# Fitting a nanobody to the polar helices of a WXG100 protein

How can a binder grip helices lined with acids, amides, serines and glycines? Polar groups need partners to replace the water they lose, while glycines leave shallow patches that only a close fit can cover. This is the problem posed by the target, a WXG100 family type VII secretion protein from Nocardia.

Target sequence: MVDRVEVDPDQLERASVVTQELSDSVQGVGDRLRSRLEGLEDESNGQPWGDDTFGSKFVNGEDNNGYGTSKPNLLDGVDGISGTFNSFAVGQRDAVNELRSMDEQF

Starting nanobody: QVQLVESGGALVQPGGSLRLSCAASGFTVSRYNMRWYRQAPGKEREWVAGMQSYRGSTSYEDSVKGRFTISRDDARNTVYLQMNSLKPEDTAVYYCNVYIFGQYWGQGTQVTVSS

Predicted complex (target, then binder):
Amino acid sequence: MVDRVEVDPDQLERASVVTQELSDSVQGVGDRLRSRLEGLEDESNGQPWGDDTFGSKFVNGEDNNGYGTSKPNLLDGVDGISGTFNSFAVGQRDAVNELRSMDEQF
Amino acid sequence: QVQLVESGGALVQPGGSLRLSCAASGFTVSRYNMRWYRQAPGKEREWVAGMQSYRGSTSYEDSVKGRFTISRDDARNTVYLQMNSLKPEDTAVYYCNVYIFGQYWGQGTQVTVSS
Repeated sequence: MVDRVEVDPDQLERASVVTQELSDSVQGVGDRLRSRLEGLEDESNGQPWGDDTFGSKFVNGEDNNGYGTSKPNLLDGVDGISGTFNSFAVGQRDAVNELRSMDEQF
Repeated sequence: QVQLVESGGALVQPGGSLRLSCAASGFTVSRYNMRWYRQAPGKEREWVAGMQSYRGSTSYEDSVKGRFTISRDDARNTVYLQMNSLKPEDTAVYYCNVYIFGQYWGQGTQVTVSS
């Protein structure tokens, strides 16, 4: 026999705050990384890796899989993780509102 | 359908001020983290400012701190970027951004800071 699980709307609301704070923390890491990388690149006129064979391989890799492609892909991934947590927190807040509305009717 | 429409970009002199607007539809701006990005010619798009949905906390890239302010008007479902003490290096196309199980961008608005 499976017992029913009751949801405490106050605990769910607190969980939604934690979820949103995780979203904001992840975004902060991504934003700080962007700012630091951009600063280093600007100091080197966009070429901190140089224009020799080593620098070219770092940026382009063997098959256009070096830094120039990896940086935007990874930063977009950070945005996605952050946005997903934000969207989950919205859903948690919606559930809290629904549960509290049901209590008011009873 | 999520849409973002930026406006308010213009040509201004160094030291001037400008306010950009991002009109949102298909979602409520107060429920989602909202961000401004910019892209100068020949450079990658860079983050400029963000506003958290739940507490309204704001954050800024180091080079714009103290000069730019992100805000929102929930009644108009609009996010703003107030830009003061503008410099030539602020010249860029400015984009509004939200992530709702996918990236959404506006079309951008051009800001040019030049004598």

All structures and outcomes here are computed, and no affinity has been measured. Numbering runs sequentially along each chain, without an antibody scheme. Each step is compared with the parent sequence, the best design up to then. Replaced residues belong to the binder, and the residues they touch to the target.

## 1. What does Tyr32Gly/Arg35Ser/Tyr54Phe do?

In the CDR1 loop, Tyr32 rests on Ser87 and Val90, and Arg35 hydrogen-bonds to Gln27. In CDR2, Tyr54 lies against Val17 and Gln20. Computed binding goes down, and no reliable pose emerges. Shrinking both CDR1 side chains may remove too much support.

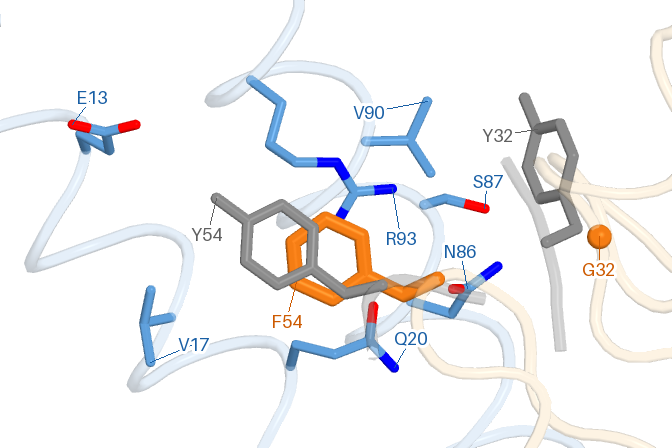
Tyr54Phe and Tyr32Gly near target Val17, Gln20, Ser87 and Val90, with old side chains gray, new ones orange and target residues blue. Dashes in these pictures mark polar contacts in a single prediction; the discussion ignores those that don't recur across predictions.

## 2. How does Ser53Leu/Tyr54Phe fare?

These CDR2 neighbors both touch Gln20, Ser53 through a hydrogen bond. Predicted binding is essentially unchanged, and the parent sequence stays. The pose is too uncertain to explain why.

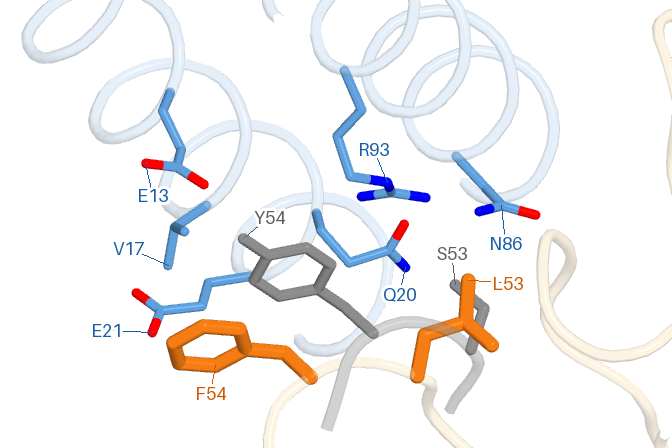
Tyr54Phe and Ser53Leu laid onto the parent's pose, near target Val17 and Gln20.

## 3. What follows from Asn33His/Arg35Lys?

Asn33 in CDR1 hydrogen-bonds to Ser23 and, through backbone, to Asn86, while Arg35 bonds to Gln27. The pair is expected to enhance affinity and is carried forward. His33 keeps those bonds, adds one to Ser82 and lies against Asp24 and Gln27. Lys35 retains Gln27 and forms a salt bridge with Asp79, despite the nearby positive Arg34 of the target. Tying both helices together more fully may outweigh the loss of binder Arg55's bridge to Glu21.

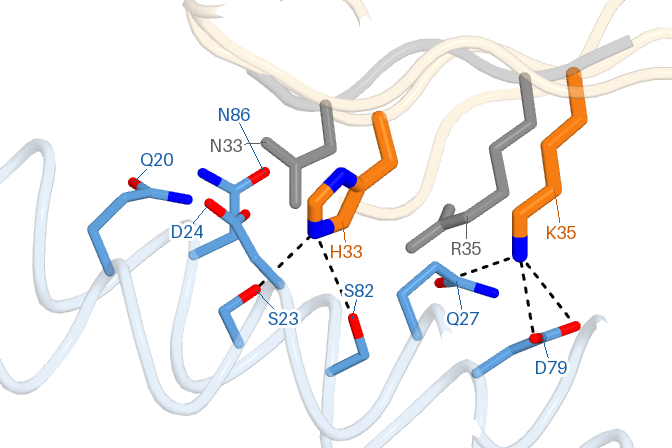
Asn33His and Arg35Lys among target Ser23, Asp24, Gln27, Asp79, Ser82 and Asn86.

## 4. How does Lys35Arg/Ser53Phe compare?

Lys35 links Gln27 and Asp79, and Ser53 bonds to Gln20. This variant is expected to be a weaker binder. Arg35 keeps both partners, while Phe53 trades the hydrogen bond for contact with Gln20 and Asn86. The ring may suit this polar spot poorly, but the contacts give no clear cause.

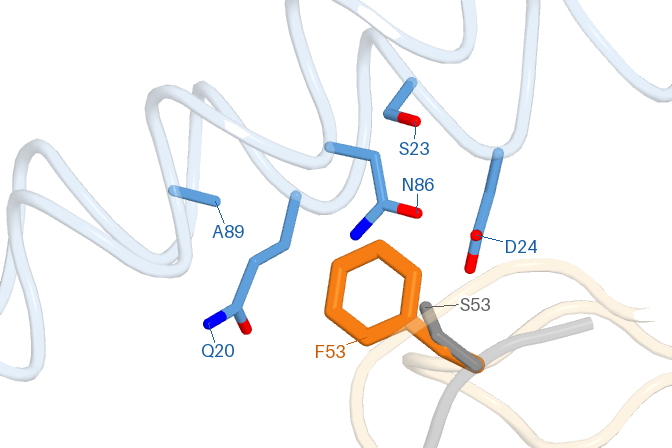
Ser53Phe near target Gln20 and Asn86.

## 5. What comes of Lys35Trp/Ser59Gly?

Lys35 pairs with Asp79, and Ser59 in CDR2 hydrogen-bonds to Asp31. Predicted binding is sharply reduced, with no dependable pose. Tryptophan has no charge and glycine no hydroxyl, so both acids probably lose a partner.

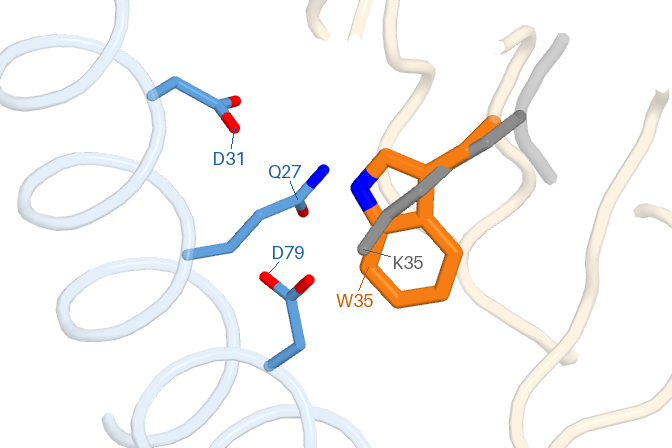
Lys35Trp near target Gln27, Asp31 and Asp79.

## 6. What is the effect of Tyr32Trp/Tyr54Gly?

Tyr32 touches Val90, while Tyr54 now lies against Gln20 and Arg93, bonding to the latter. The step is predicted to be very damaging, and the binder's placement is uncertain. Glycine may strip away useful contact and loosen CDR2, though the bulkier tryptophan could share the blame.

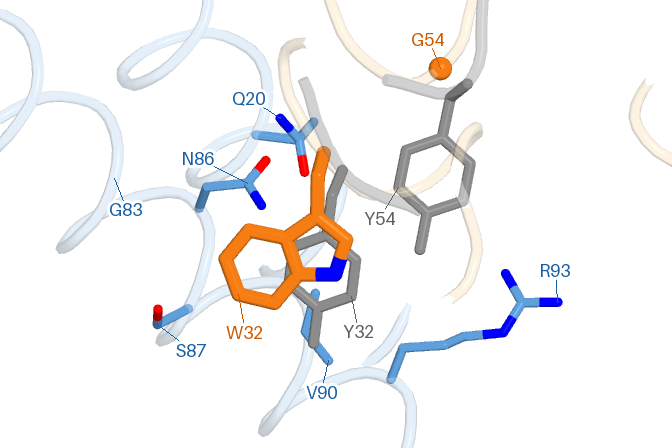
Tyr32Trp and Tyr54Gly near target Gln20, Val90 and Arg93.

## 7. Where does Tyr32Phe/Tyr99Thr lead?

Tyr32 meets Val90, and Tyr99 in CDR3 covers Gly80 and Gly83. Computed binding goes down. Phe32 shifts to Asn86 and Ser87, and Thr99 only grazes the target. Glycines let a flat ring approach the helix backbone, and threonine seems too short to do likewise.

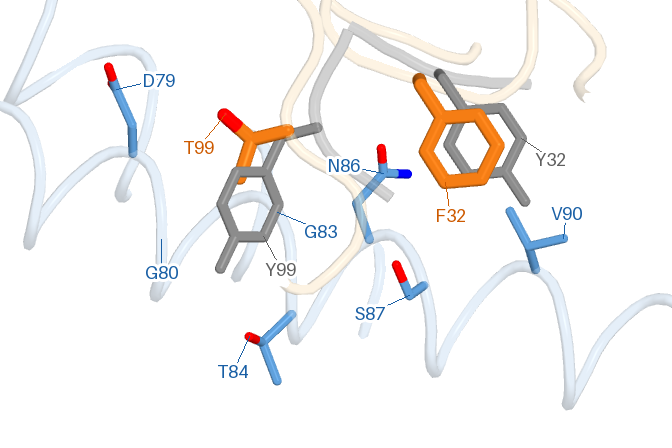
Tyr99Thr and Tyr32Phe near target Gly80, Gly83, Asn86, Ser87 and Val90.

## 8. What happens with Lys35Arg/Ser53Arg/Ser59Gly?

The original residues bond to Gln27 and Asp79, to Gln20, and to Asp31, respectively. The combination is expected to reduce affinity greatly, and gives no trustworthy pose. Arg35 reaches Asp79 in step 4, so crowding at 53 or the lost hydroxyl at 59 may matter more.

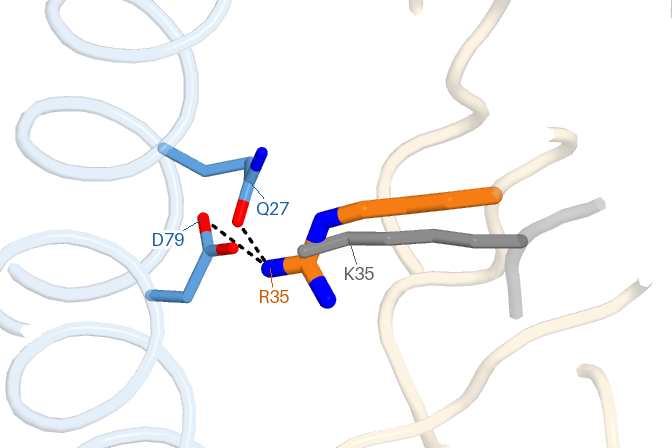
Lys35Arg near target Gln27 and Asp79.

## 9. What does Tyr32Arg/Lys35Ala/Phe101Val bring?

Tyr32 touches Val90, Lys35 pairs with Asp79, and Phe101 in CDR3 rests on Thr84, Ser87 and Phe88. Computed binding falls steeply, leaving the pose unresolved. Two rings and a salt bridge go at once, and any of these losses could contribute.

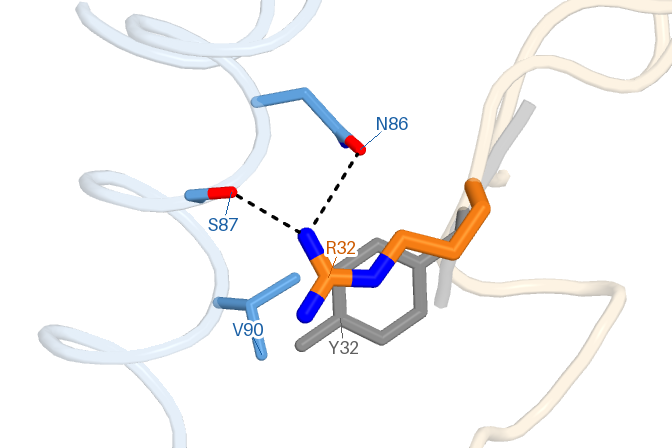
Tyr32Arg near target Asn86, Ser87 and Val90.

## 10. How does Ser53Val/Tyr54Val turn out?

Ser53 bonds to Gln20, and Tyr54 touches Gln20 and Arg93. Predicted binding is improved, making this the parent sequence. Both valines press against Gln20 and make backbone hydrogen bonds to Asp24, and Val54 also touches Glu21. Compact, branched side chains may let the loop settle where its backbone can satisfy the acid.

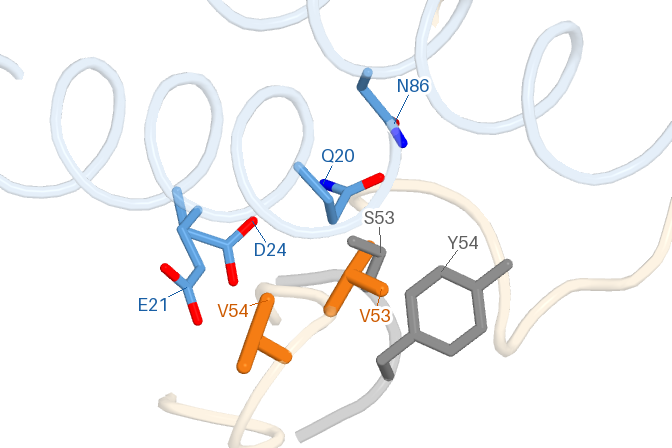
Tyr54Val and Ser53Val, with the designs superposed, near target Gln20, Glu21 and Asp24.

## 11. What results from Tyr32Trp/Val53Ala?

Tyr32 contacts Val90, while Val53 engages Gln20 and Asp24. A much weaker binder is expected. Trp32 spreads over Asn86, Ser87 and Val90, but Ala53 hardly reaches the target, and binder Val54 loses Gln20 and Glu21. Extra contact in CDR1 apparently cannot make up for a looser CDR2.

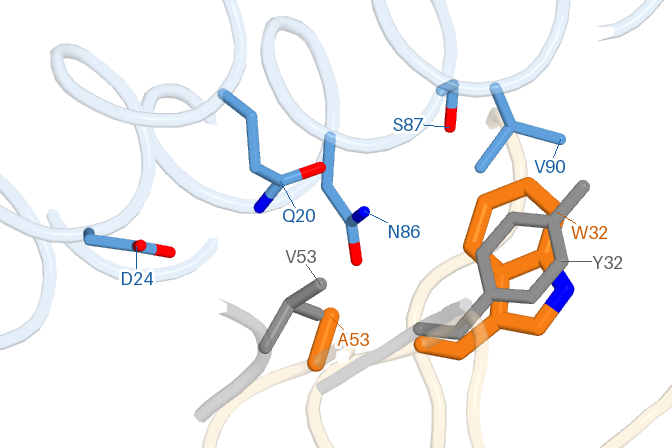
Tyr32Trp and Val53Ala near target Gln20, Asp24, Asn86, Ser87 and Val90.

## 12. What does Gln52Arg/Arg55Gly/Gln103Glu change?

In CDR2, Gln52 lies against Asp24 and Gln27, and Arg55 just brushes Asp24. Gln103 in CDR3 has no lasting contact. The step is predicted to be advantageous, and all three replacements are kept. Arg52 retains glutamine's partners, extends over Gly28 and forms a salt bridge with Asp31. Gly55 and Glu103 make no stable contact, so the well-placed charge is the likeliest cause, though it is not tested alone.

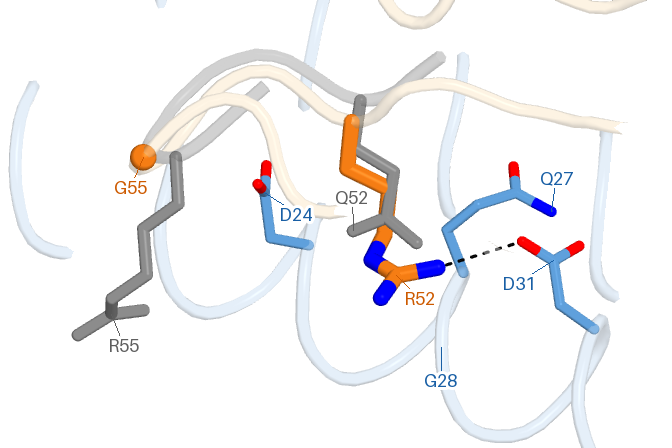
Gln52Arg and Arg55Gly near target Asp24, Gln27, Gly28 and Asp31.

## 13. What about His33Asn/Arg52Gln?

Both replacements restore starting residues. His33 spans Ser23, Asp24, Gln27 and Asn86, and Arg52 reaches Asp31. Predicted binding is greatly reduced. Asn33 keeps its hydrogen bonds but loses the ring's broad contact, and Gln52 touches only Asp24. Together the two larger side chains appear to anchor this helix.

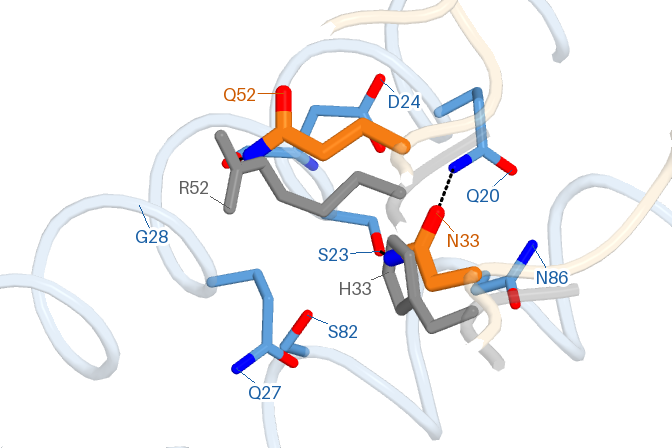
His33Asn and Arg52Gln near target Ser23, Asp24, Gln27, Gly28 and Asn86.

## 14. How does His33Asn/Tyr99Ser perform?

His33 lies across both helices, and Tyr99 covers Gly80, Gly83 and Thr84. The pair is expected to reduce affinity considerably. Asn33 again keeps only hydrogen bonds, Ser99 touches only Gly83, and binder Lys35 loses its bond to Gln27. Small polar groups seem unable to fill the space the rings leave.

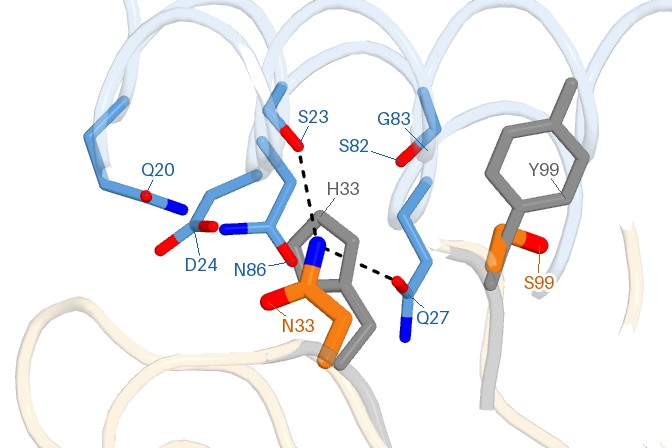
His33Asn and Tyr99Ser near target Ser23, Asp24, Gln27, Gly83 and Asn86.

## 15. What is the result of Arg31Ser/Phe101Tyr?

Arg31 in CDR1 touches Val90 and forms a salt bridge with Asp94, while Phe101 rests on Ser87 and Phe88. The step is predicted to be tolerated, with no clear gain, so the parent sequence stands. Ser31 bonds to Arg93 instead, and Tyr101 stays on Ser87. The Asp94 bridge may therefore be replaceable.

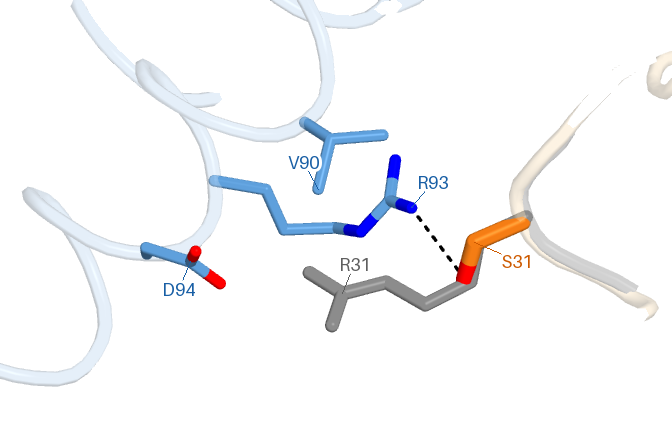
Arg31Ser near target Val90, Arg93 and Asp94.

## 16. What does Tyr32Phe/Phe101Asn do?

Tyr32 touches Val90, and Phe101 adds a backbone bond to its contact with Ser87. Computed binding goes down. Phe32 holds Val90 and gains Ser87, whereas Asn101 has no persistent contact. Losing the ring beside the target's Phe88 is the more probable cost.

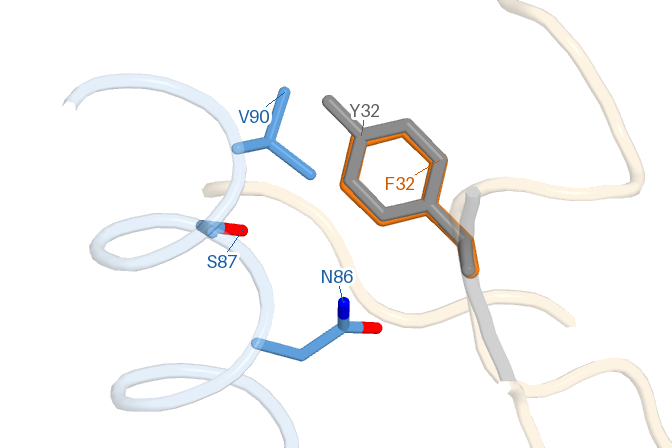
Tyr32Phe near target Asn86, Ser87 and Val90.

## 17. What follows from His33Asn/Arg52Gln/Val53Ser?

His33 and Arg52 both lie against Asp24 and Gln27, and Val53 meets Gln20 and Asp24. The variant is expected to be a far weaker binder. As in step 13, the Asp31 bridge disappears. Ser53 regains its bond to Gln20, but binder Val54 now loses Glu21 and Asp24, suggesting that Val53 helps position its neighbor.

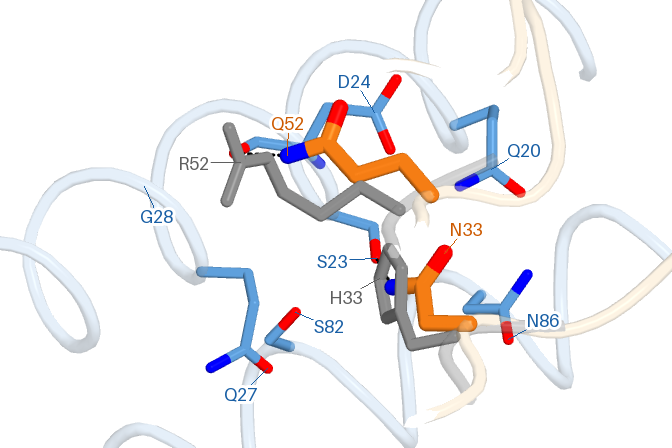
His33Asn and Arg52Gln near target Gln20, Ser23, Asp24, Gln27 and Asn86.

## 18. How does Tyr99Glu/Phe101Ile compare?

These CDR3 rings cover the helix from Gly80 to Phe88. Predicted binding drops markedly, and no convincing pose is found. Both flat surfaces are gone, and glutamate may also be repelled by the target's Asp79.

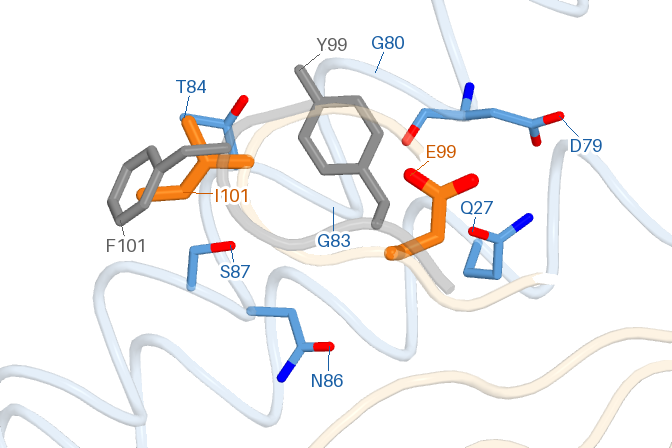
Tyr99Glu and Phe101Ile laid onto the parent's pose, near target Asp79, Gly80, Gly83 and Ser87.

## 19. What comes of Tyr32Ser/Val53Glu/Phe101Gly?

Tyr32 contacts Val90, Val53 meets Gln20 and Asp24, and Phe101 rests on Ser87 and Phe88. The combination is predicted to be severely damaging, with the pose in doubt. It removes two rings and would put an acid near Asp24, all plausible costs.

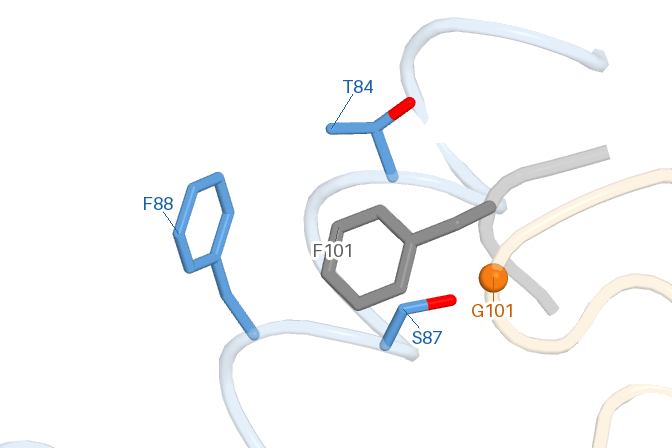
Phe101Gly laid onto the parent's pose, near target Thr84, Ser87 and Phe88.

## What does this target want from a binder?

The best design comes from step 12 and carries Asn33His/Arg35Lys/Gln52Arg/Ser53Val/Tyr54Val/Arg55Gly/Gln103Glu. Its interface is confidently modelled, and it is predicted to bind far more strongly than the starting nanobody.

Final sequence: QVQLVESGGALVQPGGSLRLSCAASGFTVSRYHMKWYRQAPGKEREWVAGMRVVGGSTSYEDSVKGRFTISRDDARNTVYLQMNSLKPEDTAVYYCNVYIFGEYWGQGTQVTVSS

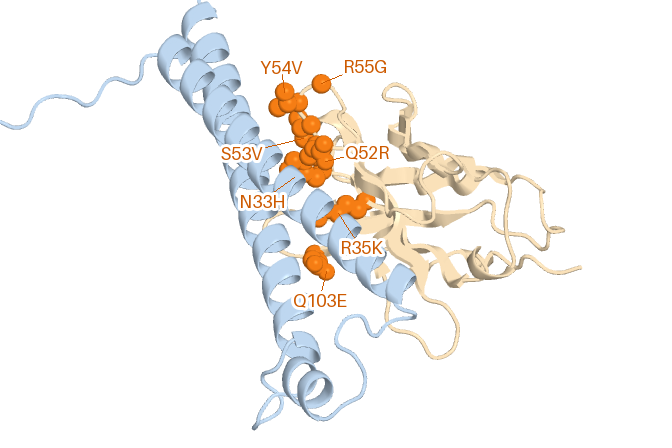
The final complex, with the target pale blue, the binder pale orange and side chains that differ from the start as orange spheres.

The predictions favor a binder with histidine at 33 spanning both helices, lysine at 35 facing target Asp79 and arginine at 52 facing target Asp31. They favor compact valines at 53 and 54, whose backbone meets target Asp24. Aromatic rings suit binder position 99 over the glycines, 101 beside Ser87 and Phe88, and probably 32 against Val90. Position 31 appears more forgiving.

They disfavor shrinking those rings, removing the charge at 35 or 52, losing the serine at 59, and placing aromatic or charged groups at 53. Because the replacements always come in groups, each single-position preference remains an inference.